Nanobody replacements at the surface of an archaeal Sm domain

A glutamate in a short loop marks the binding site on the target, an Sm domain-containing protein from Archaea. Around it lie strands bearing valines, prolines, a lysine and a tyrosine, with the C-terminal loop further along. The binder is a nanobody that meets this surface through its CDR3 loop. All structures and binding changes here are computed, not measured.

Target sequence: MSGNQATNKKPLSALNSNLNKPAYVMLKNGFSYKGVLTKADSQMNLILQEVVEYNSEKPSASLGTVLIRGNNILYIKVGDFLE

Starting nanobody: QVQLVESGGGSVQAGGSLRLSCAASGNISSIKLMGWFRQAPGKEREGVAALETSNGRTYYADSVKGRFTVSLDNAKNTVYLQMNSLKPEDTALYYCAANIFPSSRLALYSGFYEYWGQGTQVTVSA

Structure prediction before any mutation:
Amino acid sequence: MSGNQATNKKPLSALNSNLNKPAYVMLKNGFSYKGVLTKADSQMNLILQEVVEYNSEKPSASLGTVLIRGNNILYIKVGDFLE
Amino acid sequence: QVQLVESGGGSVQAGGSLRLSCAASGNISSIKLMGWFRQAPGKEREGVAALETSNGRTYYADSVKGRFTVSLDNAKNTVYLQMNSLKPEDTALYYCAANIFPSSRLALYSGFYEYWGQGTQVTVSA
Repeated sequence: MSGNQATNKKPLSALNSNLNKPAYVMLKNGFSYKGVLTKADSQMNLILQEVVEYNSEKPSASLGTVLIRGNNILYIKVGDFLE
Repeated sequence: QVQLVESGGGSVQAGGSLRLSCAASGNISSIKLMGWFRQAPGKEREGVAALETSNGRTYYADSVKGRFTVSLDNAKNTVYLQMNSLKPEDTALYYCAANIFPSSRLALYSGFYEYWGQGTQVTVSA
């Protein structure tokens, strides 16, 4: 693996420091998710719990536990957050 | 669309009590979670207490456990915050908030809540 792994470790370290805390995940397709981040791997695949899905910032569904693939993520906010 | 109106704020000496009220109106059947938040000058808004409307489950910040009690009057669509043994550190602008989805883990996180009142000031003097 290339030096990109060192760069990716900084974002993964922030995710792992915020396990079991609130997370907001924006996907490339415009859907977003608020939930509790319970797992993250080195490819930024995430497991969230108690998830609410938002379509164009409007709540659309309550989903329980959601796996989000890292390659679909536009950005993530973790920890305590305010809108 | 939901409207929230807080009342009951005021000034009290340390050790005193106040009861805050939050009356909900509009599309209130959709509300599944109601919470109380506070913001002191120079500090971030923080969760204080919350209640799930369907089952009555409650949540409290560690700093208020044993002193504050949240309750719901379904007939009046009003949530209350009973604040006992008040301390100067409880001085803040208190907000009522509501959401159409419940969450046990996000009940005290302001970013989860969609609807907000204007706030009511609580001042606790030493």

Numbering runs sequentially along each chain, without an antibody scheme. Residues from 99 upward belong to the nanobody, as do all replaced residues, which lie in CDR3 unless noted. Each mutant is made from, and compared with, the best design so far, called the baseline.

(1) The mutant has histidine in place of Asn99, which makes no steady contact with the target. Following this replacement, the complex is predicted to be more stable, and His99 is carried forward. The imidazole hydrogen-bonds to target Tyr54 and rests against Pro59. Glu114 now reaches the same residues and Phe101 extends to Ser60, although Arg105 loses its salt bridge to target Glu50. The larger polar ring probably spans a gap that asparagine leaves open.

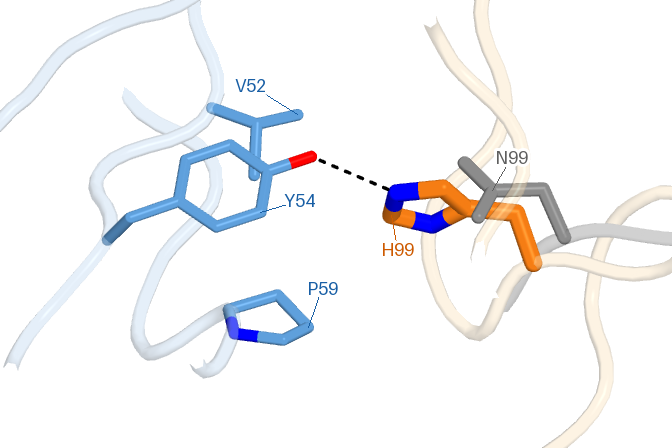
Histidine (orange) in place of Asn99 (gray), with target Val52, Tyr54 and Pro59 (blue). In every panel, a dashed line is a polar contact in that particular model; the text follows the consensus of the predictions, so the two can differ.

(2) Histidine is put in place of Arg105, which lies against target Val36 and Glu50 and hydrogen-bonds to Gln49 and, through backbone, to Glu50. As a result, predicted affinity decreases. The mutant cannot be placed reliably on the target. Histidine, shorter and mostly neutral, probably cannot combine arginine's nonpolar stem with its far-reaching polar tip.

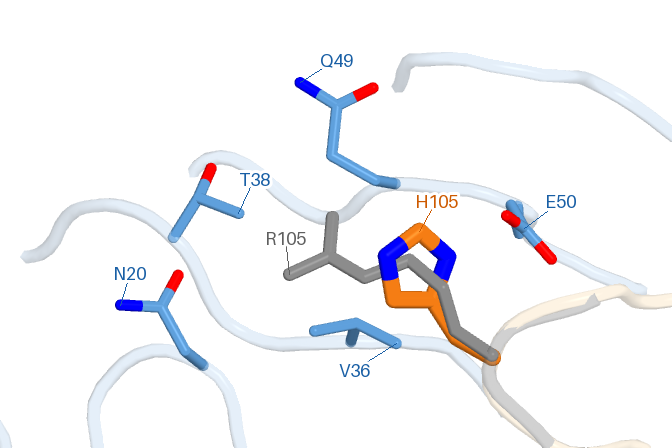
Histidine in place of Arg105, with target Val36, Gln49 and Glu50.

(3) This mutant carries tryptophan in place of Ile100, which touches target Pro59. There is reason to expect that the replacement makes binding much weaker. No dependable binding geometry emerges, suggesting that the indole is too bulky for this spot.

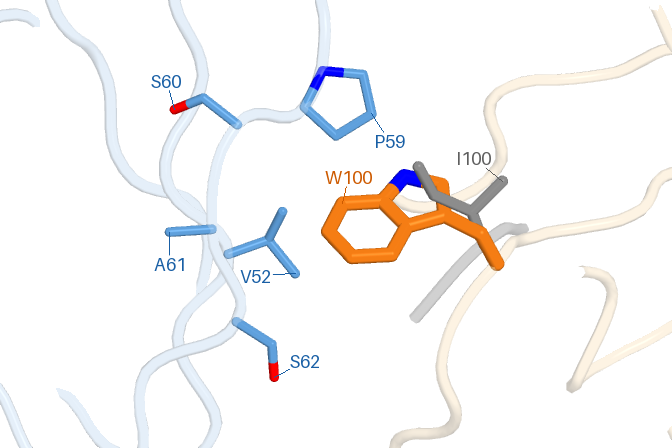
Tryptophan in place of Ile100, with target Val52 and Pro59 to Ser62.

(4) Glutamine stands in place of Phe101, whose ring covers target Val52 and the strand from Pro59 to Ser62. The Gln101 mutant is predicted to bind less avidly than the baseline. Its position on the target is uncertain. A flexible amide is presumably a poor substitute for a flat, hydrophobic ring over these small side chains.

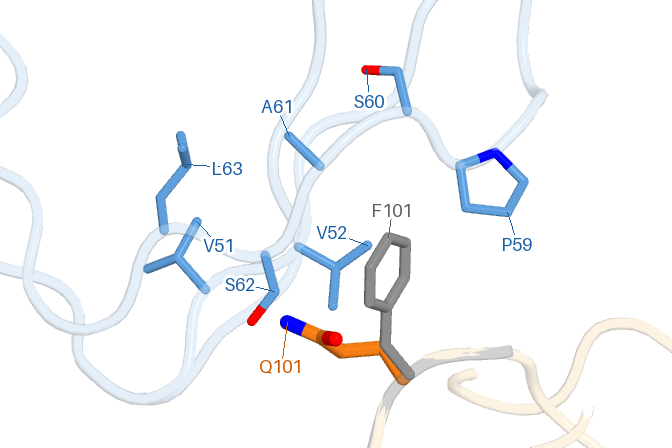
Glutamine in place of Phe101, laid onto the baseline pose, with target Val52 and Pro59 to Ser62.

(5) Serine is put in place of Gly111, which forms a backbone hydrogen bond to target Lys34. The resulting complex is computed to be more stable, and Ser111 joins the baseline. It keeps that bond, adds backbone and side-chain hydrogen bonds to Asp80, and touches Phe81. Neighboring Ser110 also bonds to Asp80. A small hydroxyl side chain appears well suited to engaging the target's C-terminal loop without crowding it.

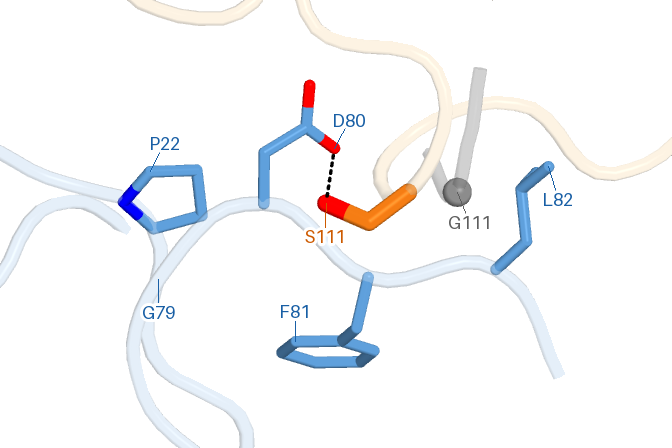
Serine in place of Gly111, with target Asp80 and Phe81.

(6) The mutant combines aspartate in place of Tyr109, serine in place of Phe112 and arginine in place of Glu114. On the target, Tyr109 contacts Pro22 and Asp80, Phe112 contacts Val52, and Glu114 lies against and hydrogen-bonds to Tyr54. Predicted affinity decreases sharply, and no credible complex is obtained. Lost aromatic surface and like charges near target Asp80 and Lys34 are plausible causes, but they cannot be separated.

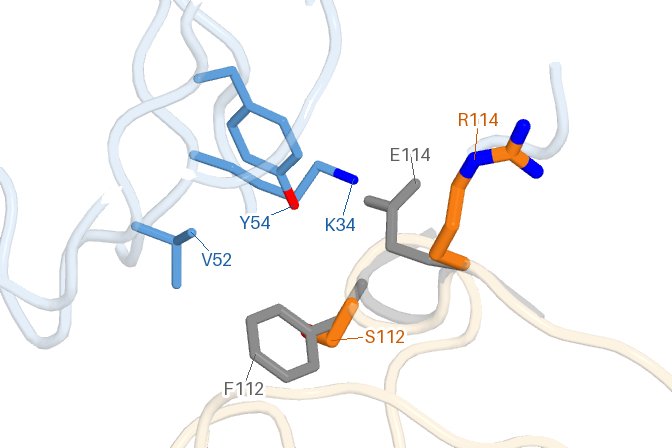
Arginine in place of Glu114 and serine in place of Phe112, laid onto the baseline pose, with target Lys34, Val52 and Tyr54.

(7) Histidine is tested in place of Ser111, which bonds to target Lys34 and Asp80 and touches Phe81. Binding is expected to be weaker. His111 retains only the backbone bond to Lys34, and Ser110 also lets go of Asp80. The ring seems too large to let the two loops sit closely together.

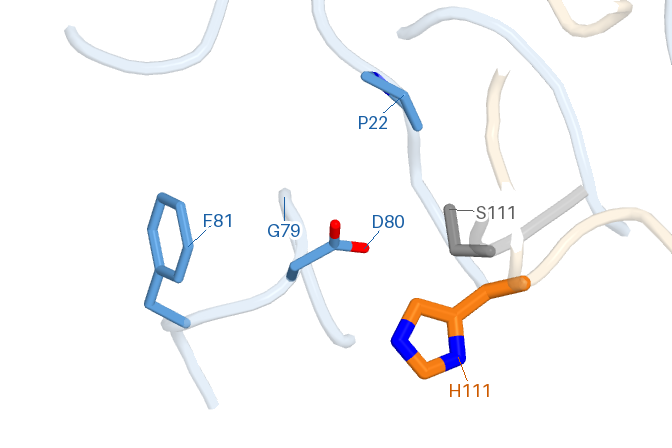
Histidine in place of Ser111, with target Asp80 and Phe81.

(8) The mutant has arginine in place of Tyr109, the ring lying against target Pro22 and Asp80. It is expected to bind less avidly than the baseline. Arg109 still touches Pro22 and forms a salt bridge with Asp80. That ion pair apparently fails to compensate for a rigid aromatic face, a natural partner for proline.

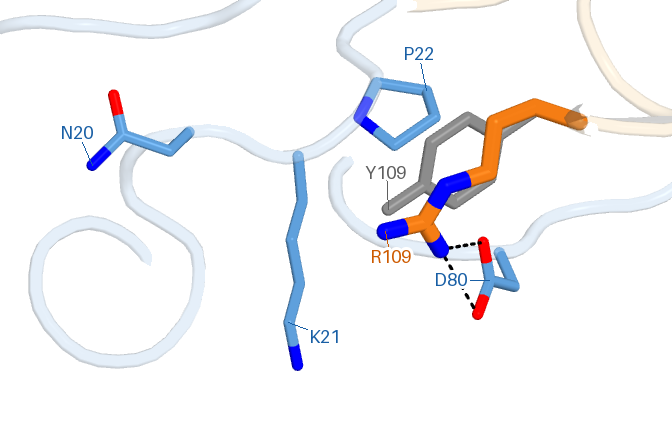
Arginine in place of Tyr109, with target Pro22 and Asp80.

(9) Threonine in place of Ser103 is combined with glutamate in place of Arg105 and tryptophan in place of Ser111. Ser103 hydrogen-bonds to target Glu50, Arg105 engages Val36, Gln49 and Glu50, and Ser111 meets Lys34, Asp80 and Phe81. Following these replacements, the modelled complex is far less stable. Its arrangement is unresolved. An acid facing Glu50 and bulk at position 111 could both contribute, and the effect of Thr103 alone is unknown.

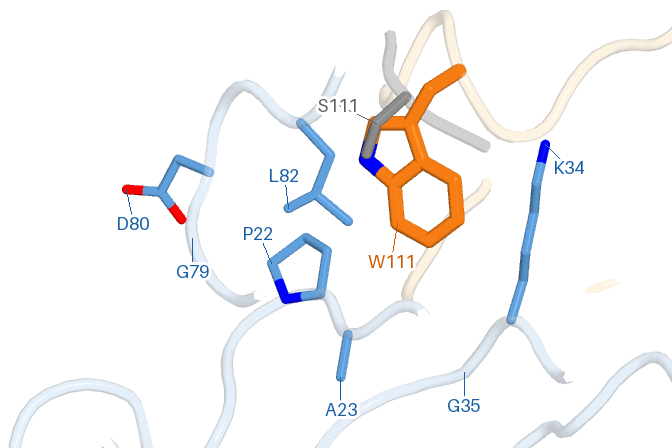
Tryptophan in place of Ser111, with target Pro22, Lys34, Gly79 and Asp80.

(10) Threonine is put in place of Tyr109, which contacts target Pro22 and Asp80. As a result, computed affinity decreases. Thr109 reaches only Pro22, and both Ser110 and Ser111 lose their hydrogen bonds to Asp80. Taken with mutant 8, this suggests that the tyrosine ring both covers the proline and helps align the adjoining residues.

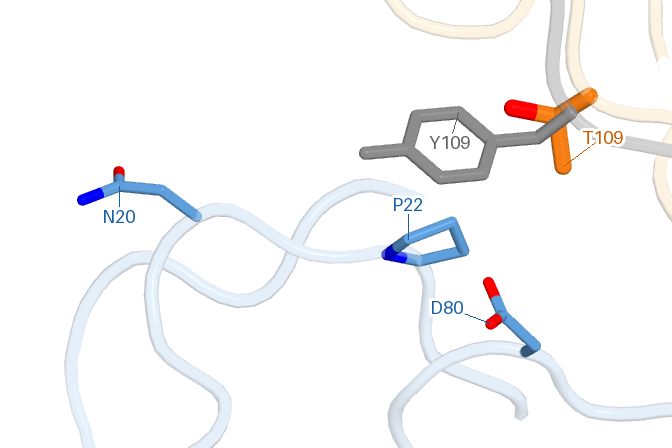
Threonine in place of Tyr109, with target Pro22 and Asp80.

(11) This mutant carries aspartate in place of Glu114, which rests against target Tyr54 and hydrogen-bonds to it. There is reason to expect much stronger binding, and the mutant becomes the baseline. Asp114 preserves the Tyr54 contacts and adds a salt bridge to Lys34. Phe112 gains a backbone bond to Lys34, while His99 slips off Pro59. Shortening the side chain by one methylene probably positions the carboxylate to serve the lysine and the tyrosine at once.

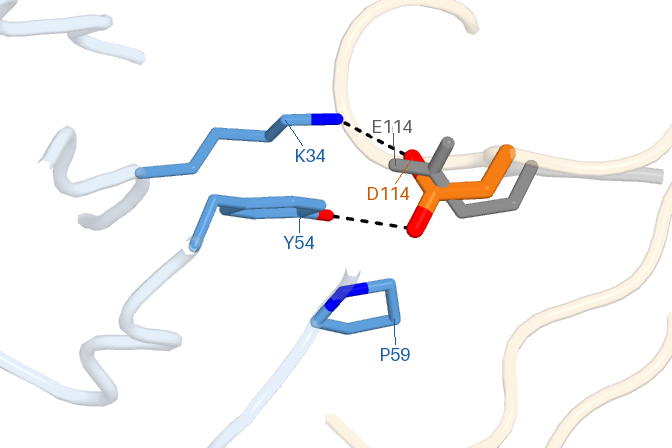
Aspartate in place of Glu114, with target Lys34, Tyr54 and Pro59.

(12) Proline stands in place of Ser104, which hydrogen-bonds to target Glu50 through both backbone and side chain. The Pro104 mutant is predicted to bind less avidly than the baseline. Proline, lacking an amide hydrogen and a hydroxyl, only grazes Glu50. Arg105 trades its backbone bond to Glu50 for a salt bridge, His99 releases Tyr54, and Phe101 leaves Pro59. New contacts from Leu106 to target Lys21 and Ser111 to Gly79 apparently do not offset these losses.

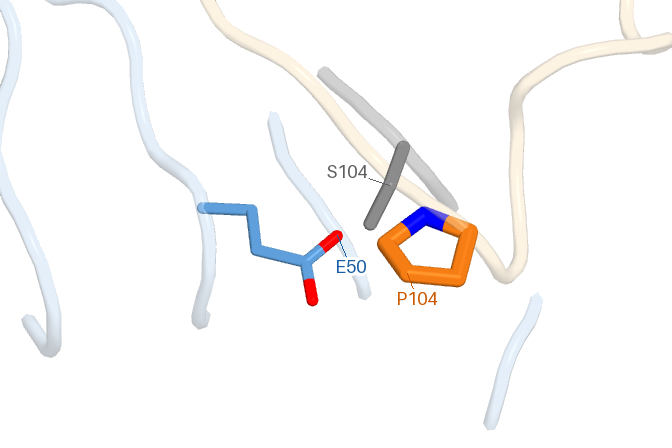
Proline in place of Ser104, with target Glu50.

(13) Threonine is tested in place of Ser111, which has backbone bonds to target Lys34 and Asp80 and touches Phe81. The complex is predicted to be less stable. Thr111 keeps the Lys34 bond and the Phe81 contact but merely leans against Asp80. Even an added methyl group seems to disturb the fit, consistent with the histidine result.

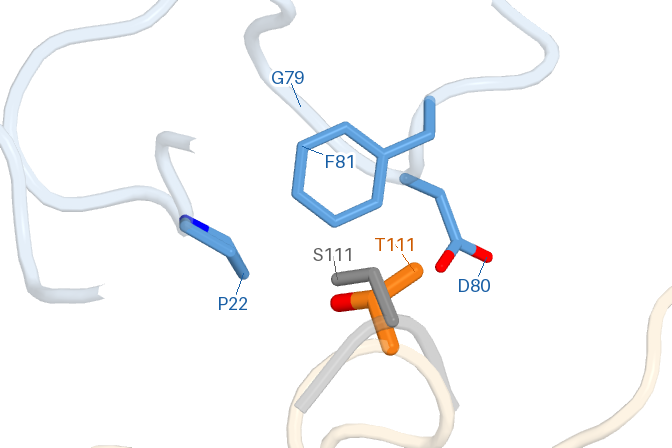
Threonine in place of Ser111, with target Asp80 and Phe81.

(14) The mutant has lysine in place of Arg57 in CDR2, valine in place of Pro102 and proline in place of Ser104. Of the original residues, only Ser104 steadily contacts the target, bonding to Glu50. Predicted affinity increases, and all three replacements are kept. Pro104 now sits against Glu50, while Arg105 gains a salt bridge to it and lies along Gln49, without losing its backbone bond. Lys57 and Val102 make no steady contact. Since Pro104 alone is unfavorable, its context evidently matters. Removing Pro102 may let the loop accommodate the new proline, but no mutant isolates this.

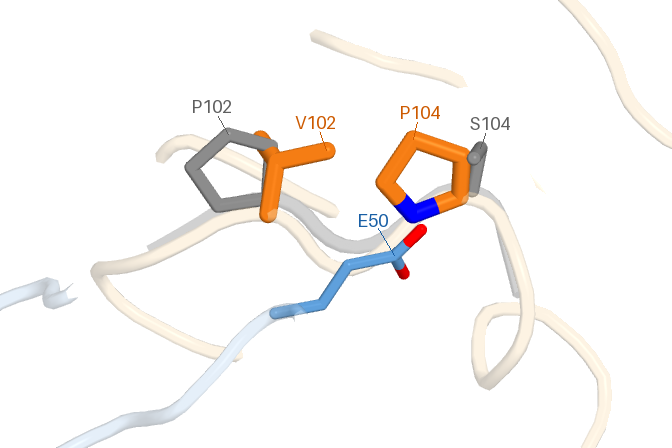
Proline in place of Ser104 and valine in place of Pro102, with target Glu50.

(15) Tyrosine in place of Arg105 accompanies arginine in place of Tyr113 and glutamate in place of Asp114. Arg105 engages target Val36, Gln49 and Glu50, Tyr113 only brushes Lys34, and Asp114 links Lys34 and Tyr54. The combination is expected to make binding much weaker. No reliable complex is found. The mutant reverses the favorable replacement of mutant 11 and removes the positive charge facing Glu50, though each replacement's share is unknown.

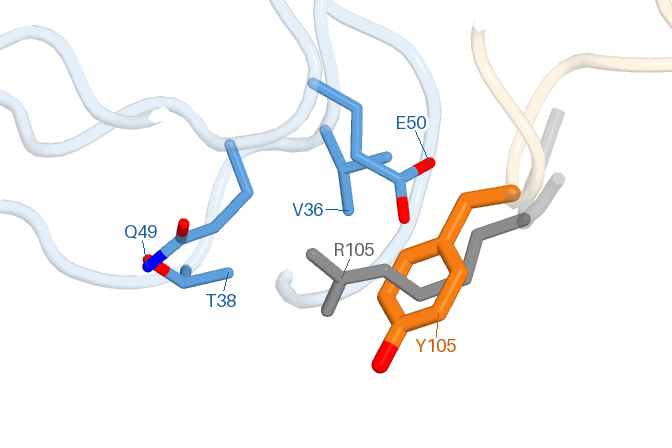
Tyrosine in place of Arg105, with target Val36, Gln49 and Glu50.

(16) This mutant has isoleucine in place of Pro104, aspartate in place of Tyr109 and glutamate in place of Asp114. The original residues contact, respectively, target Glu50, Pro22 with Asp80, and Lys34 with Tyr54. The mutant is predicted to bind far less avidly than the baseline, and its placement is indeterminate. As in mutant 6, Asp109 may repel target Asp80, but the longer acid at 114 and the altered loop at 104 could also contribute.

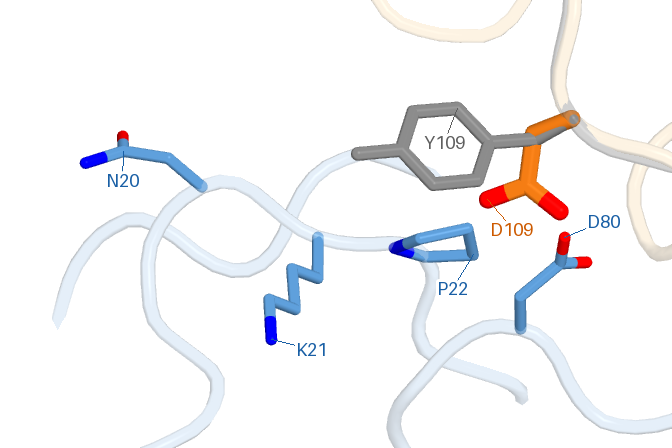
Aspartate in place of Tyr109, laid onto the baseline pose, with target Pro22 and Asp80.

(17) Arginine in place of Ile100 is combined with isoleucine in place of Ser111 and valine in place of Phe112. Ile100 touches target Pro59, Ser111 meets Lys34, Asp80 and Phe81, and Phe112 covers Val52 while bonding to Lys34 through backbone. Following these replacements, the predicted complex is much less stable. It has no well-defined geometry. Crowding at 100 and 111 would agree with earlier mutants, and valine offers less surface than phenylalanine, but no single cause is established.

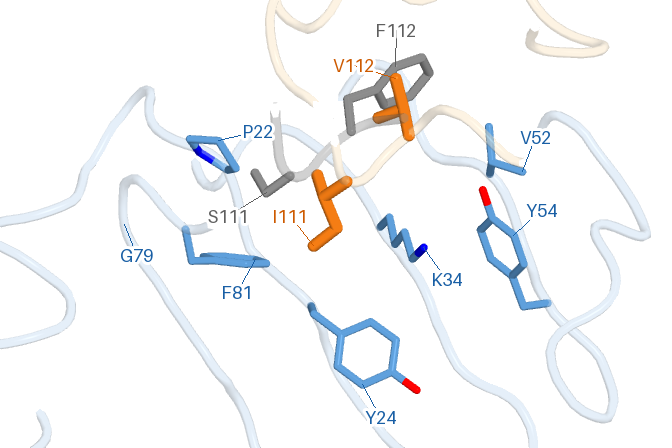
Isoleucine in place of Ser111 and valine in place of Phe112, with target Lys34, Val52 and Phe81.

(18) Proline is put in place of Ile100, which rests against target Pro59. Computed affinity holds at about the same level, and the baseline keeps isoleucine. Pro100 makes the same contact. A compact nonpolar residue thus appears sufficient here, whereas the much larger tryptophan is poorly tolerated.

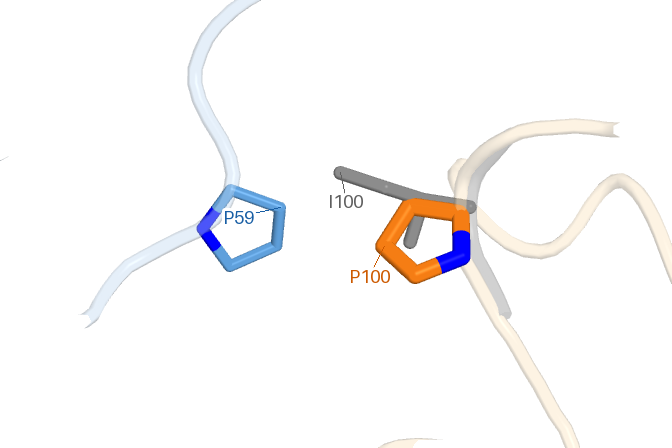
Proline in place of Ile100, with target Pro59.

(19) The mutant carries threonine in place of Ile28 and leucine in place of Ile31, both in CDR1, with lysine in place of Ser110. Neither isoleucine steadily contacts the target, while Ser110 hydrogen-bonds to Asp80. There is reason to expect stronger binding, and all three are retained. Lys110 maintains hydrogen bonding to Asp80, adds a salt bridge, and lies along Asp80 and Leu82. Framework Trp116 also reaches Leu82. Lysine's charged tip and nonpolar stem suit this pair of target residues, but a contribution from the CDR1 replacements, which still make no steady contact, is not excluded.

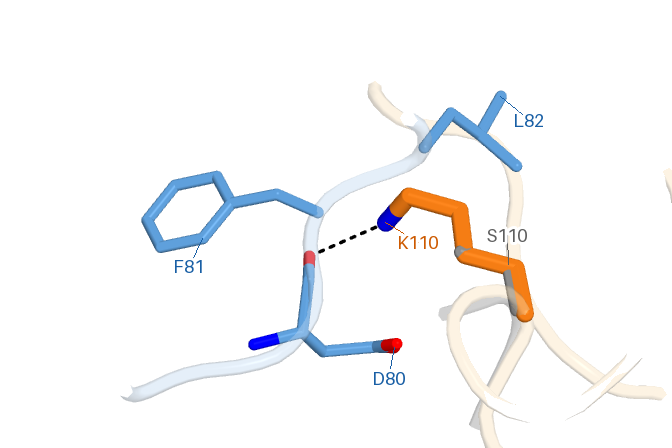
Lysine in place of Ser110, with target Asp80, Phe81 and Leu82.

Mutant 19 is the best design overall, accumulating the replacements of mutants 1, 5, 11, 14 and 19. It is predicted to bind far more strongly than the starting nanobody, through a confidently modelled interface.

Final nanobody: QVQLVESGGGSVQAGGSLRLSCAASGNTSSLKLMGWFRQAPGKEREGVAALETSNGKTYYADSVKGRFTVSLDNAKNTVYLQMNSLKPEDTALYYCAAHIFVSPRLALYKSFYDYWGQGTQVTVSA

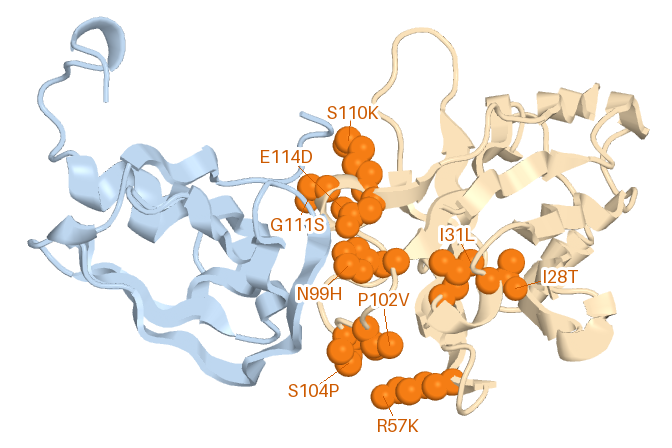
The final complex, with the target pale blue, the nanobody pale orange and the side chains that differ from the start as orange spheres.

The predictions favor a CDR3 that pairs the target's charges while covering the nonpolar surface between them. They favor arginine at 105 facing Gln49 and Glu50, aspartate at 114 between Lys34 and Tyr54, and histidine at 99 beside Tyr54. Target Asp80 is best met by serine at 111 and, less certainly, lysine at 110. Aromatic rings are preferred at 101, over Val52 and Pro59 to Ser62, and at 109, against Pro22. Position 100 suits a compact nonpolar residue. Ser103 bonding to Glu50, Leu106 over Pro22, Gly35 and Val36, and Phe112 on Val52 persist throughout, although none is tested alone.

The predictions disfavor great bulk at 100, the tested residues larger than serine at 111, and loss of the rings at 101 and 109. Acids facing Glu50 or Asp80 also appear unfavorable, though only in combined mutants. Proline at 104 is favored only alongside the nanobody's Val102 and Lys57, and a new salt bridge is no assurance of a predicted gain when it costs a well-fitted ring or existing hydrogen bonds.